Target, an HTH merR-type domain-containing protein: MYTISEVAKLLGVSTHTLRYYEKENILIANRDANGNRLYEESHIKWLQFVMKLKQTQMPIAKIREYARLYLEGEHTTESRLQLLENHRKSIRTQRENLEITEKMLENKIIAYKDSLESK

Starting design, a 65-residue minibinder: NDEGLSPAERYAAFRQRADAKADVLLAMDDGDNSPEKSRLRDAFIDAIANEDDEGVNAAFLKLLQ

Modelled complex:
């Protein structure tokens, strides 16, 4: 069991990011008898997954939809799969665009290096 | 500009604008819990809950600085 401060430190995010995820129903933490948030390993694994989706620019609205479907139960498995497959396509597009940009930079760098060598 | 929108359409437009800003702020979150950033993040979250578009935008712009 982890406190919100321990989870924030572990994941390298502010405690406000975790509170935002709770307000948006992306994360449902357990509460102790005093009302303090308690997190289990399963919540940490879930948050790590959510953070990877955010790092690859999945819109928060789509993450919120995925979380809602997950909490609804197993009958939503196909809908959840479709959301993840669509994001996988987005990740592939992002990778392809980065490759194109890197190639353009290489050509620019070569041109500048050639210019400097002519001097 | 929400002119001519139903209440549900105005809320959806507000959420779309707020979610776009949230996406930016989540991408920028480096775990900094300084009192000023904490205050601004609280203001952002509270403004969303109150459907306060001006408050969302004001907190967002200060957090970008």
């Amino acid at each position: 069991m982890y406190t919100i401060s321990e989870v924030a430190k572990l994941l390298g995010v502010s405690t406000h990011t975790l509170r935002y995820y709770e307000k948006e129903n992306i994360l449902i933490a357990n509460r102790d008898a005093n009302g303090n948030r308690l997190y289990e390993e399963s919540h940490i694994k879930w948050l790590q997954f959510v953070m990877k989706l955010k790092q690859t620019q999945m819109p928060i609205a789509k993450i919120r939809e995925y979380a809602r479907l997950y909490l609804e139960g197993e009958h939503t498995t196909e809908s959840r799969l479709q959301l993840l497959e669509n994001h996988r396509k987005s990740i592939r597009t992002q990778r392809e665009n980065l490759e194109i940009t890197e190639k353009m930079l290489e050509n620019k760098i070569i041109a500048y290096k050639d210019s400097l060598e002519s001097k | 500009n929400d002119e001519g929108l139903s209440p549900a359409e105005r809320y959806a437009a507000f959420r779309q604008r707020a979610d776009a800003k949230a996406d930016v702020l989540l991408a920028m979150d480096d775990g900094d819990n300084s009192p000023e950033k904490s205050r601004l993040r609280d203001a952002f979250i509270d403004a969303i809950a109150n459907e306060d578009d001006e408050g969302v935008n004001a907190a967002f712009l200060k957090l970008l600085q």

The site on the target includes a loop from Gly12 to Ser14, a helical stretch from Thr15 to Glu24, and a neighboring patch around Lys54, Pro59, Ile60 and Arg64. The binder meets it with its first helix (Arg15, Asp19, Ala22, Asp23, Leu26), a loop (Asp29, Asn33) and its second helix (Arg41, Asp42, Ile45). All structures and binding effects described here are computed, not measured. Each variant is made from the baseline, the best design so far, and compared with it.

For binding to the target, R41W is predicted to be strongly beneficial. In the binder's second helix, Arg41 rests against target His16. Tryptophan keeps that contact, adds a hydrogen bond to the histidine and reaches target Tyr20. Nearby, binder Asn33 gains a hydrogen bond to target Thr15, while binder Asp42 loses its bond to His16. The broad indole ring probably suits this aromatic surface better than a flexible, charged chain. R41W joins the baseline.

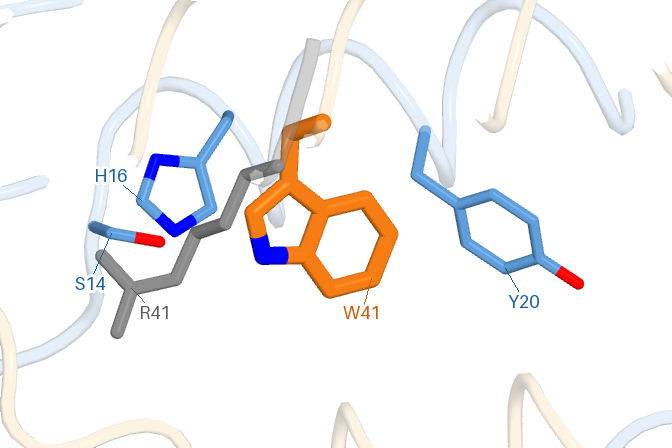
R41W beside target Ser14, His16 and Tyr20, with the old side chain in gray, the new one in orange and target residues in blue. In every panel, a dashed line is a polar contact in that particular model; the description keeps to bonds found in a majority of the models.

The model suggests that D23L leaves affinity for the target far lower than before. Asp23, in the binder's first helix, forms a salt bridge with target Lys54, lies against Pro59 and Ile60, and hydrogen-bonds to the Ile60 backbone. Leucine still touches Lys54 and Ile60 but makes neither polar interaction. Hydrophobic contact alone appears to be a poor substitute.

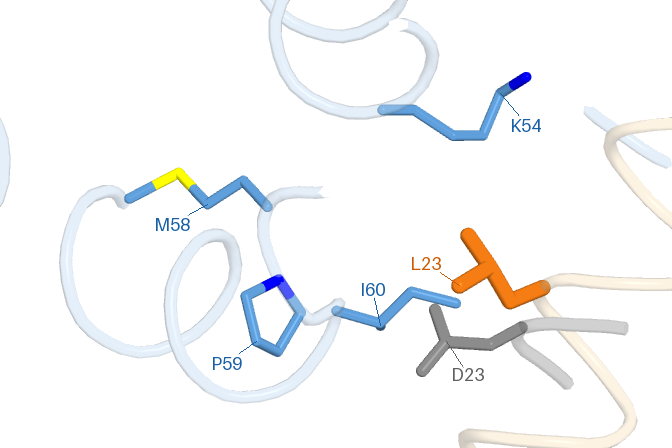
D23L beside target Lys54, Met58, Pro59 and Ile60.

For the binder carrying D23P, predicted association with the target is heavily disfavored relative to the baseline. Proline makes no lasting contact with the target and may also distort the helix. Since leucine and proline both give up the salt bridge and backbone hydrogen bond, the missing carboxylate is the likely common cause.

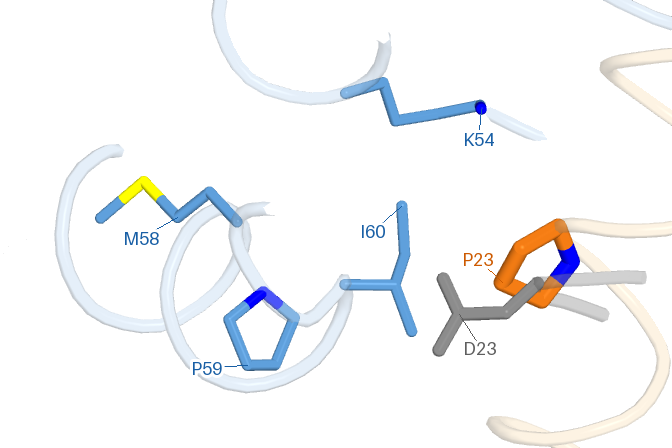
D23P beside target Lys54, Met58, Pro59 and Ile60.

The computed effect of N33S+S38V on binding is about neutral. In the binder's loop, serine preserves the hydrogen bonds that Asn33 makes to the backbone and side chain of target Thr15. Binder position 38, in the second helix, only grazes the target as either serine or valine. With the hydrogen bonding intact, little seems to change, and neither mutation is kept.

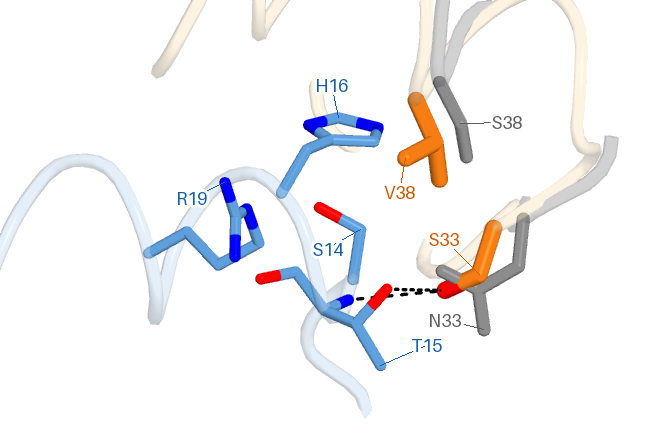
N33S+S38V near target Ser14, Thr15, His16 and Arg19.

According to the model, L26M leaves affinity much lower than before. From the binder's first helix, Leu26 nestles among target Thr17, Tyr20, Tyr21 and Ile60. Methionine retains the threonine and tyrosines and touches target Lys54, but loses Ile60. The contact change is modest for so large a penalty, which suggests that this pocket prefers the branched shape of leucine.

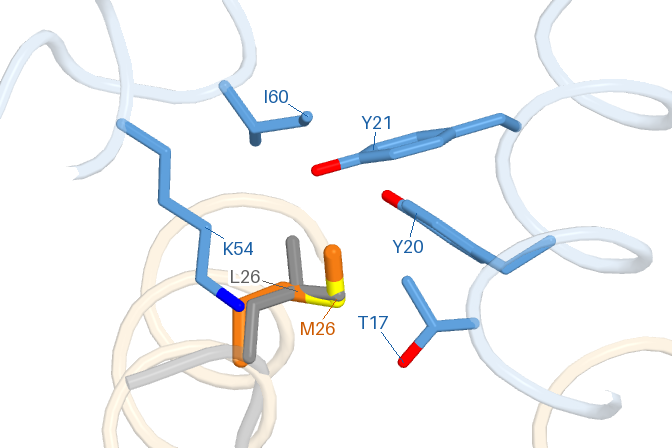
L26M among target Thr17, Tyr20, Tyr21, Lys54 and Ile60.

With R15A+I45L, modelled association is strongly disfavored relative to the baseline. Alanine removes the salt bridge between Arg15, in the binder's first helix, and target Glu24. In the second helix, Leu45 meets target Tyr20 and Lys23 just as isoleucine does. The lost salt bridge is the more visible explanation, but this variant cannot separate the two mutations.

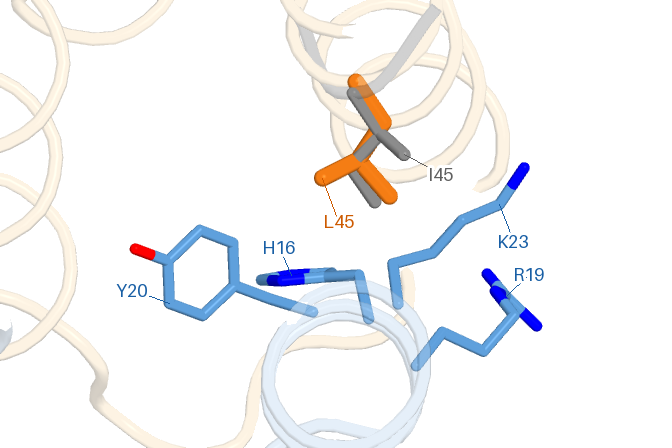
I45L near target His16, Arg19, Tyr20 and Lys23.

For target binding, D42Y is predicted to be neutral. Asp42, in the binder's second helix, forms a salt bridge with target Arg19, whereas tyrosine lies against that same arginine. The new packing may roughly repay the lost charge pair. The baseline keeps aspartate.

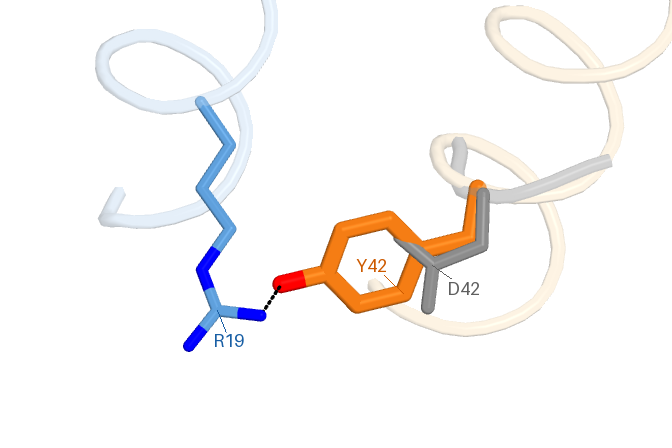
D42Y beside target Arg19.

The model suggests that G31Q lowers affinity for the target. Gly31, in the binder's loop, only skims target Gly12, Val13 and Ser14. Glutamine settles against Ser14, but binder Asp29 loses its packing there. Farther away, target Lys54 loses its salbridge to binder Asp23 and gains a hydrogen bond to the backbone of binder Leu26. A side chain here may disturb the loop and the contacts around it, so glycine stays.

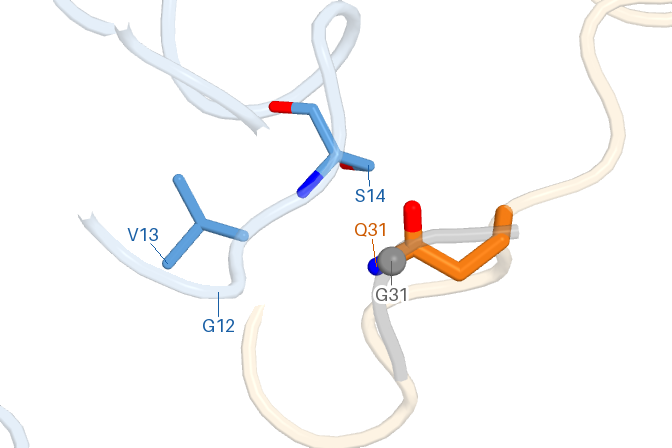
G31Q near target Gly12, Val13 and Ser14.

For the binder carrying D32Y, computed association is on par with the baseline. Both side chains at this loop position merely brush target Ser14 and His16. The aromatic ring apparently finds no surface to cover, and the mutation is not retained.

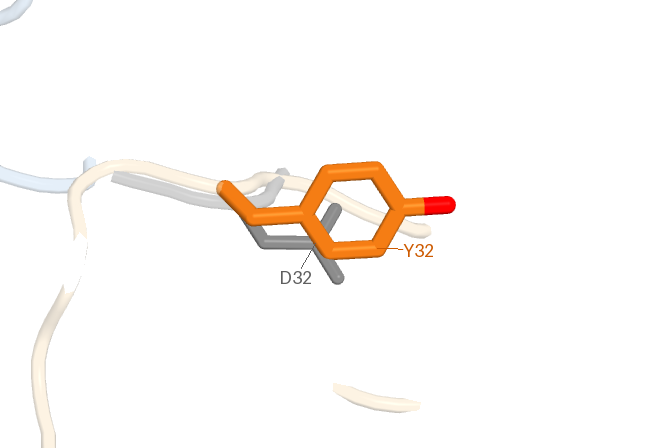
D32Y, with no target residue close enough to be drawn.

R15K is expected to be neutral for binding. Like arginine, lysine forms a salt bridge with target Glu24 while sitting near the like charge of target Arg64. Either positive side chain seems to serve, consistent with the idea that charge matters at this position. Arginine remains in the baseline.

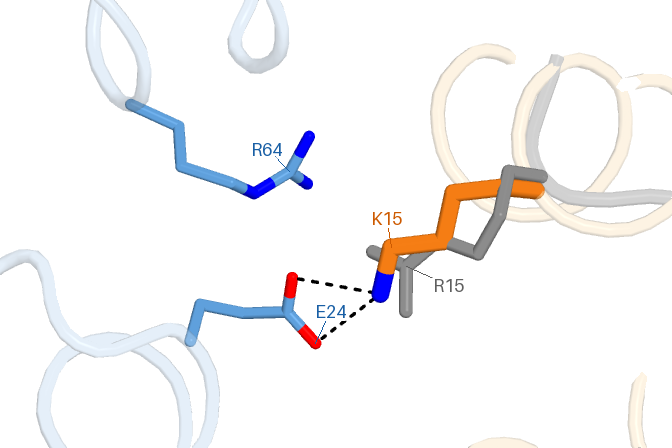
R15K near target Glu24 and Arg64.

In the model, D29Y leaves affinity lower than before. Asp29, in the binder's loop, tucks against target Val13 and Ser14 and hydrogen-bonds to the Ser14 backbone and the Ser14 and Thr17 side chains. Tyrosine holds none of these contacts, and binder Asn33 also loses its bonds to target Thr15. Binder Asp30 takes over the contacts with Val13 and Ser14, which may soften the loss.

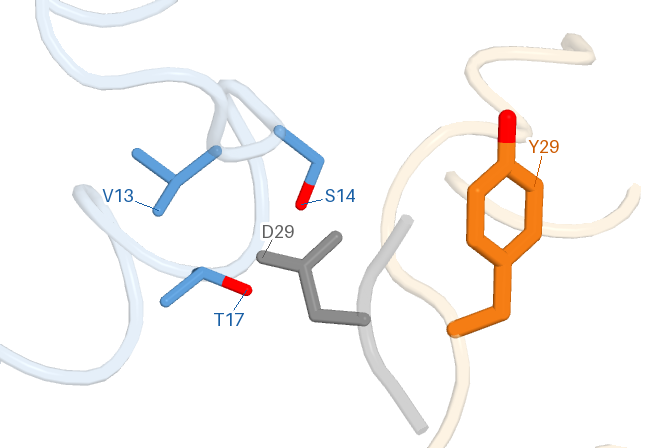
D29Y near target Val13, Ser14 and Thr17.

With N33D+I45F, predicted association is disfavored relative to the baseline. Binder Asp33 keeps the hydrogen bonds to target Thr15 and bonds to His16 as well, while binder Phe45 reaches target Arg19 in addition to Tyr20 and Lys23. However, binder Leu26 loses contact with target Tyr21. The bulky ring might shift the helices, but the contacts do not clearly explain the result or single out either mutation.

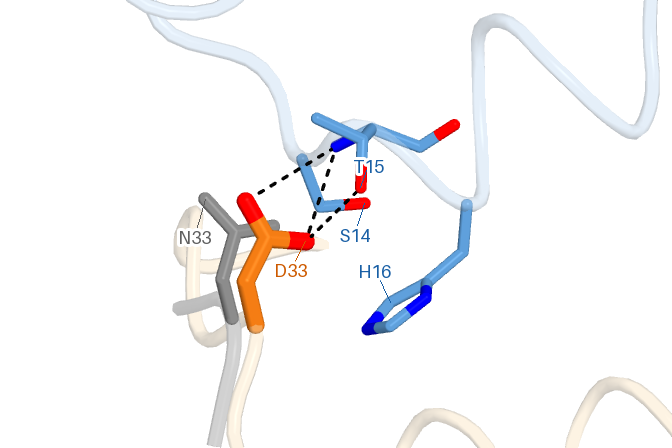
N33D near target Ser14, Thr15 and His16.

For binding to the target, D30N+I45M is predicted to be beneficial. In the binder's loop, Asp30 has no stable partner on the target, and asparagine only grazes target Gly12. At binder position 45, methionine keeps target Tyr20 and trades Lys23 for Arg19. Its flexible chain may fit this surface better, or removing a charge from the acidic loop may help; neither is tested alone. Both mutations join R41W in the baseline.

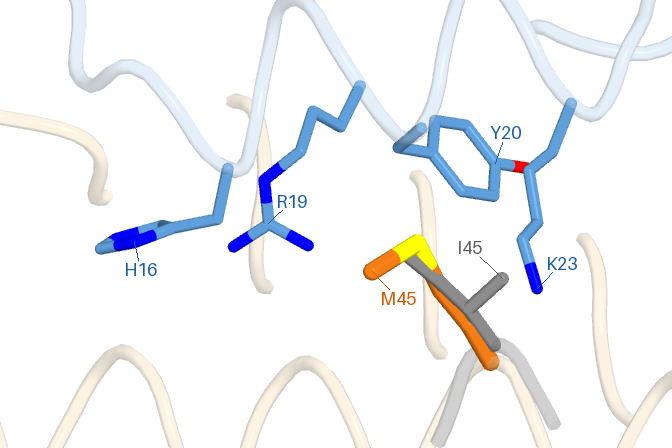
I45M near target His16, Arg19, Tyr20 and Lys23.

The model indicates that D29T+K37N leaves affinity far below that of the new baseline. Threonine loses all the contacts that binder Asp29 makes with target Val13, Ser14 and Thr17. Position 37, in the binder's second helix, makes only glancing contact with target His16 before and after. Together with D29Y, this points toward the loss of Asp29, although K37N may contribute.

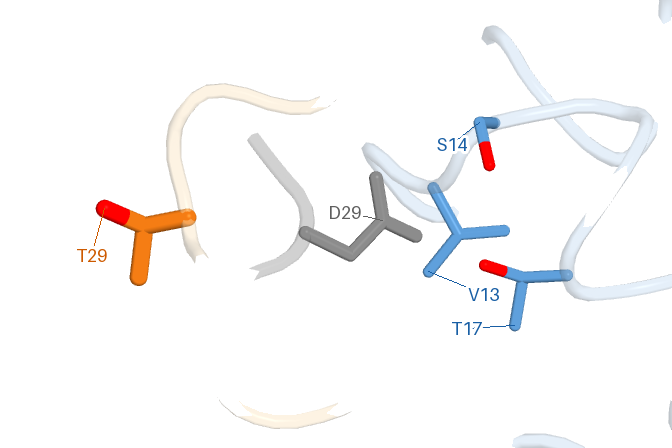
D29T near target Val13, Ser14 and Thr17.

For the binder carrying A49E, modelled association is about level with the baseline. Ala49, in the binder's second helix, makes no persistent contact, whereas glutamate reaches target Lys23 and forms a salt bridge. A charge pair at the edge of an interface competes with water, which may explain the lack of benefit. Alanine is retained.

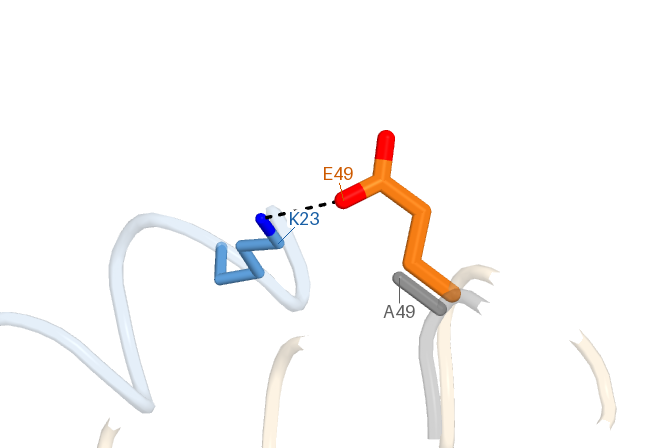
A49E beside target Lys23.

A22L+W41R is predicted to be strongly detrimental to binding. In the binder's first helix, Leu22 keeps alanine's contact with target Tyr20 and adds Ile60. The restored Arg41 touches target His16 and Tyr20, as tryptophan does. Binder Asp42 regains its hydrogen bond to His16, while binder Met45 loses target Arg19. These contacts alone do not explain so large a drop. Undoing the favorable R41W is a plausible cause, but crowding by Leu22 cannot be excluded.

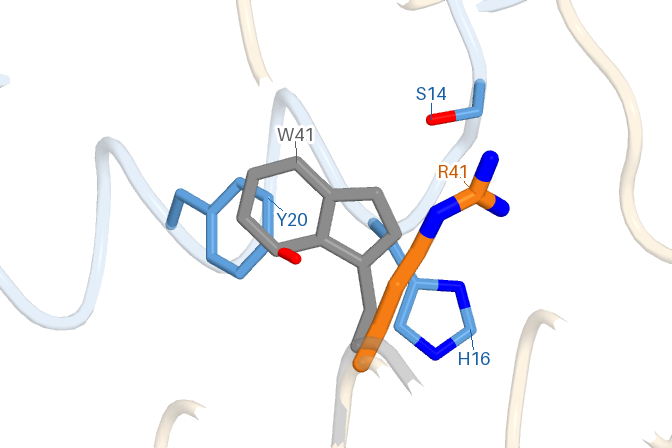
W41R beside target Ser14, His16 and Tyr20.

The best design overall carries R41W+D30N+I45M. Its interface is modelled with confidence, and it is predicted to bind far better than the starting design.

Final design: NDEGLSPAERYAAFRQRADAKADVLLAMDNGDNSPEKSRLWDAFMDAIANEDDEGVNAAFLKLLQ

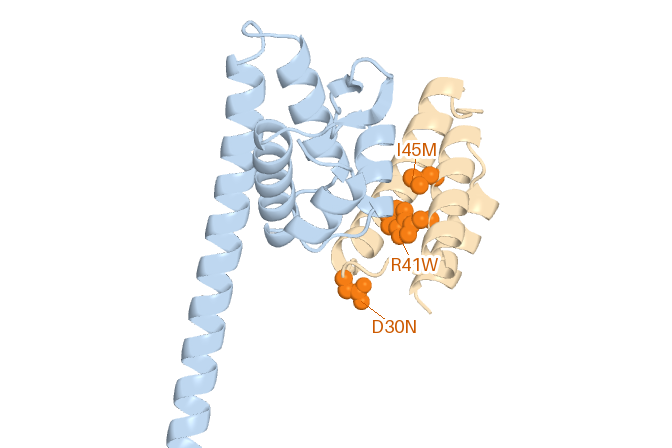
The whole final complex, with the target in pale blue, the binder in pale orange and the side chains changed by R41W+D30N+I45M as orange spheres.

Against this target, the predictions favor a closely fitted hydrophobic center flanked by polar anchors. In the center, they favor tryptophan at binder position 41 against target His16 and Tyr20, and leucine at 26 in the pocket lined by target Thr17, Tyr20, Tyr21 and Ile60. Methionine at 45 and asparagine at 30 are favored as a pair. The preferred anchors are aspartate at 23 for target Lys54 and the Ile60 backbone, aspartate at 29 for target Ser14 and Thr17, and probably a positive residue at 15 for target Glu24 and a small hydrogen-bonding residue at 33 for target Thr15.

The predictions argue against replacing either anchoring aspartate, putting methionine at 26 or exchanging the loop glycine at 31 for glutamine. Tyrosine at 32 or 42 and glutamate at 49 are tolerated, but bring no predicted gain in affinity.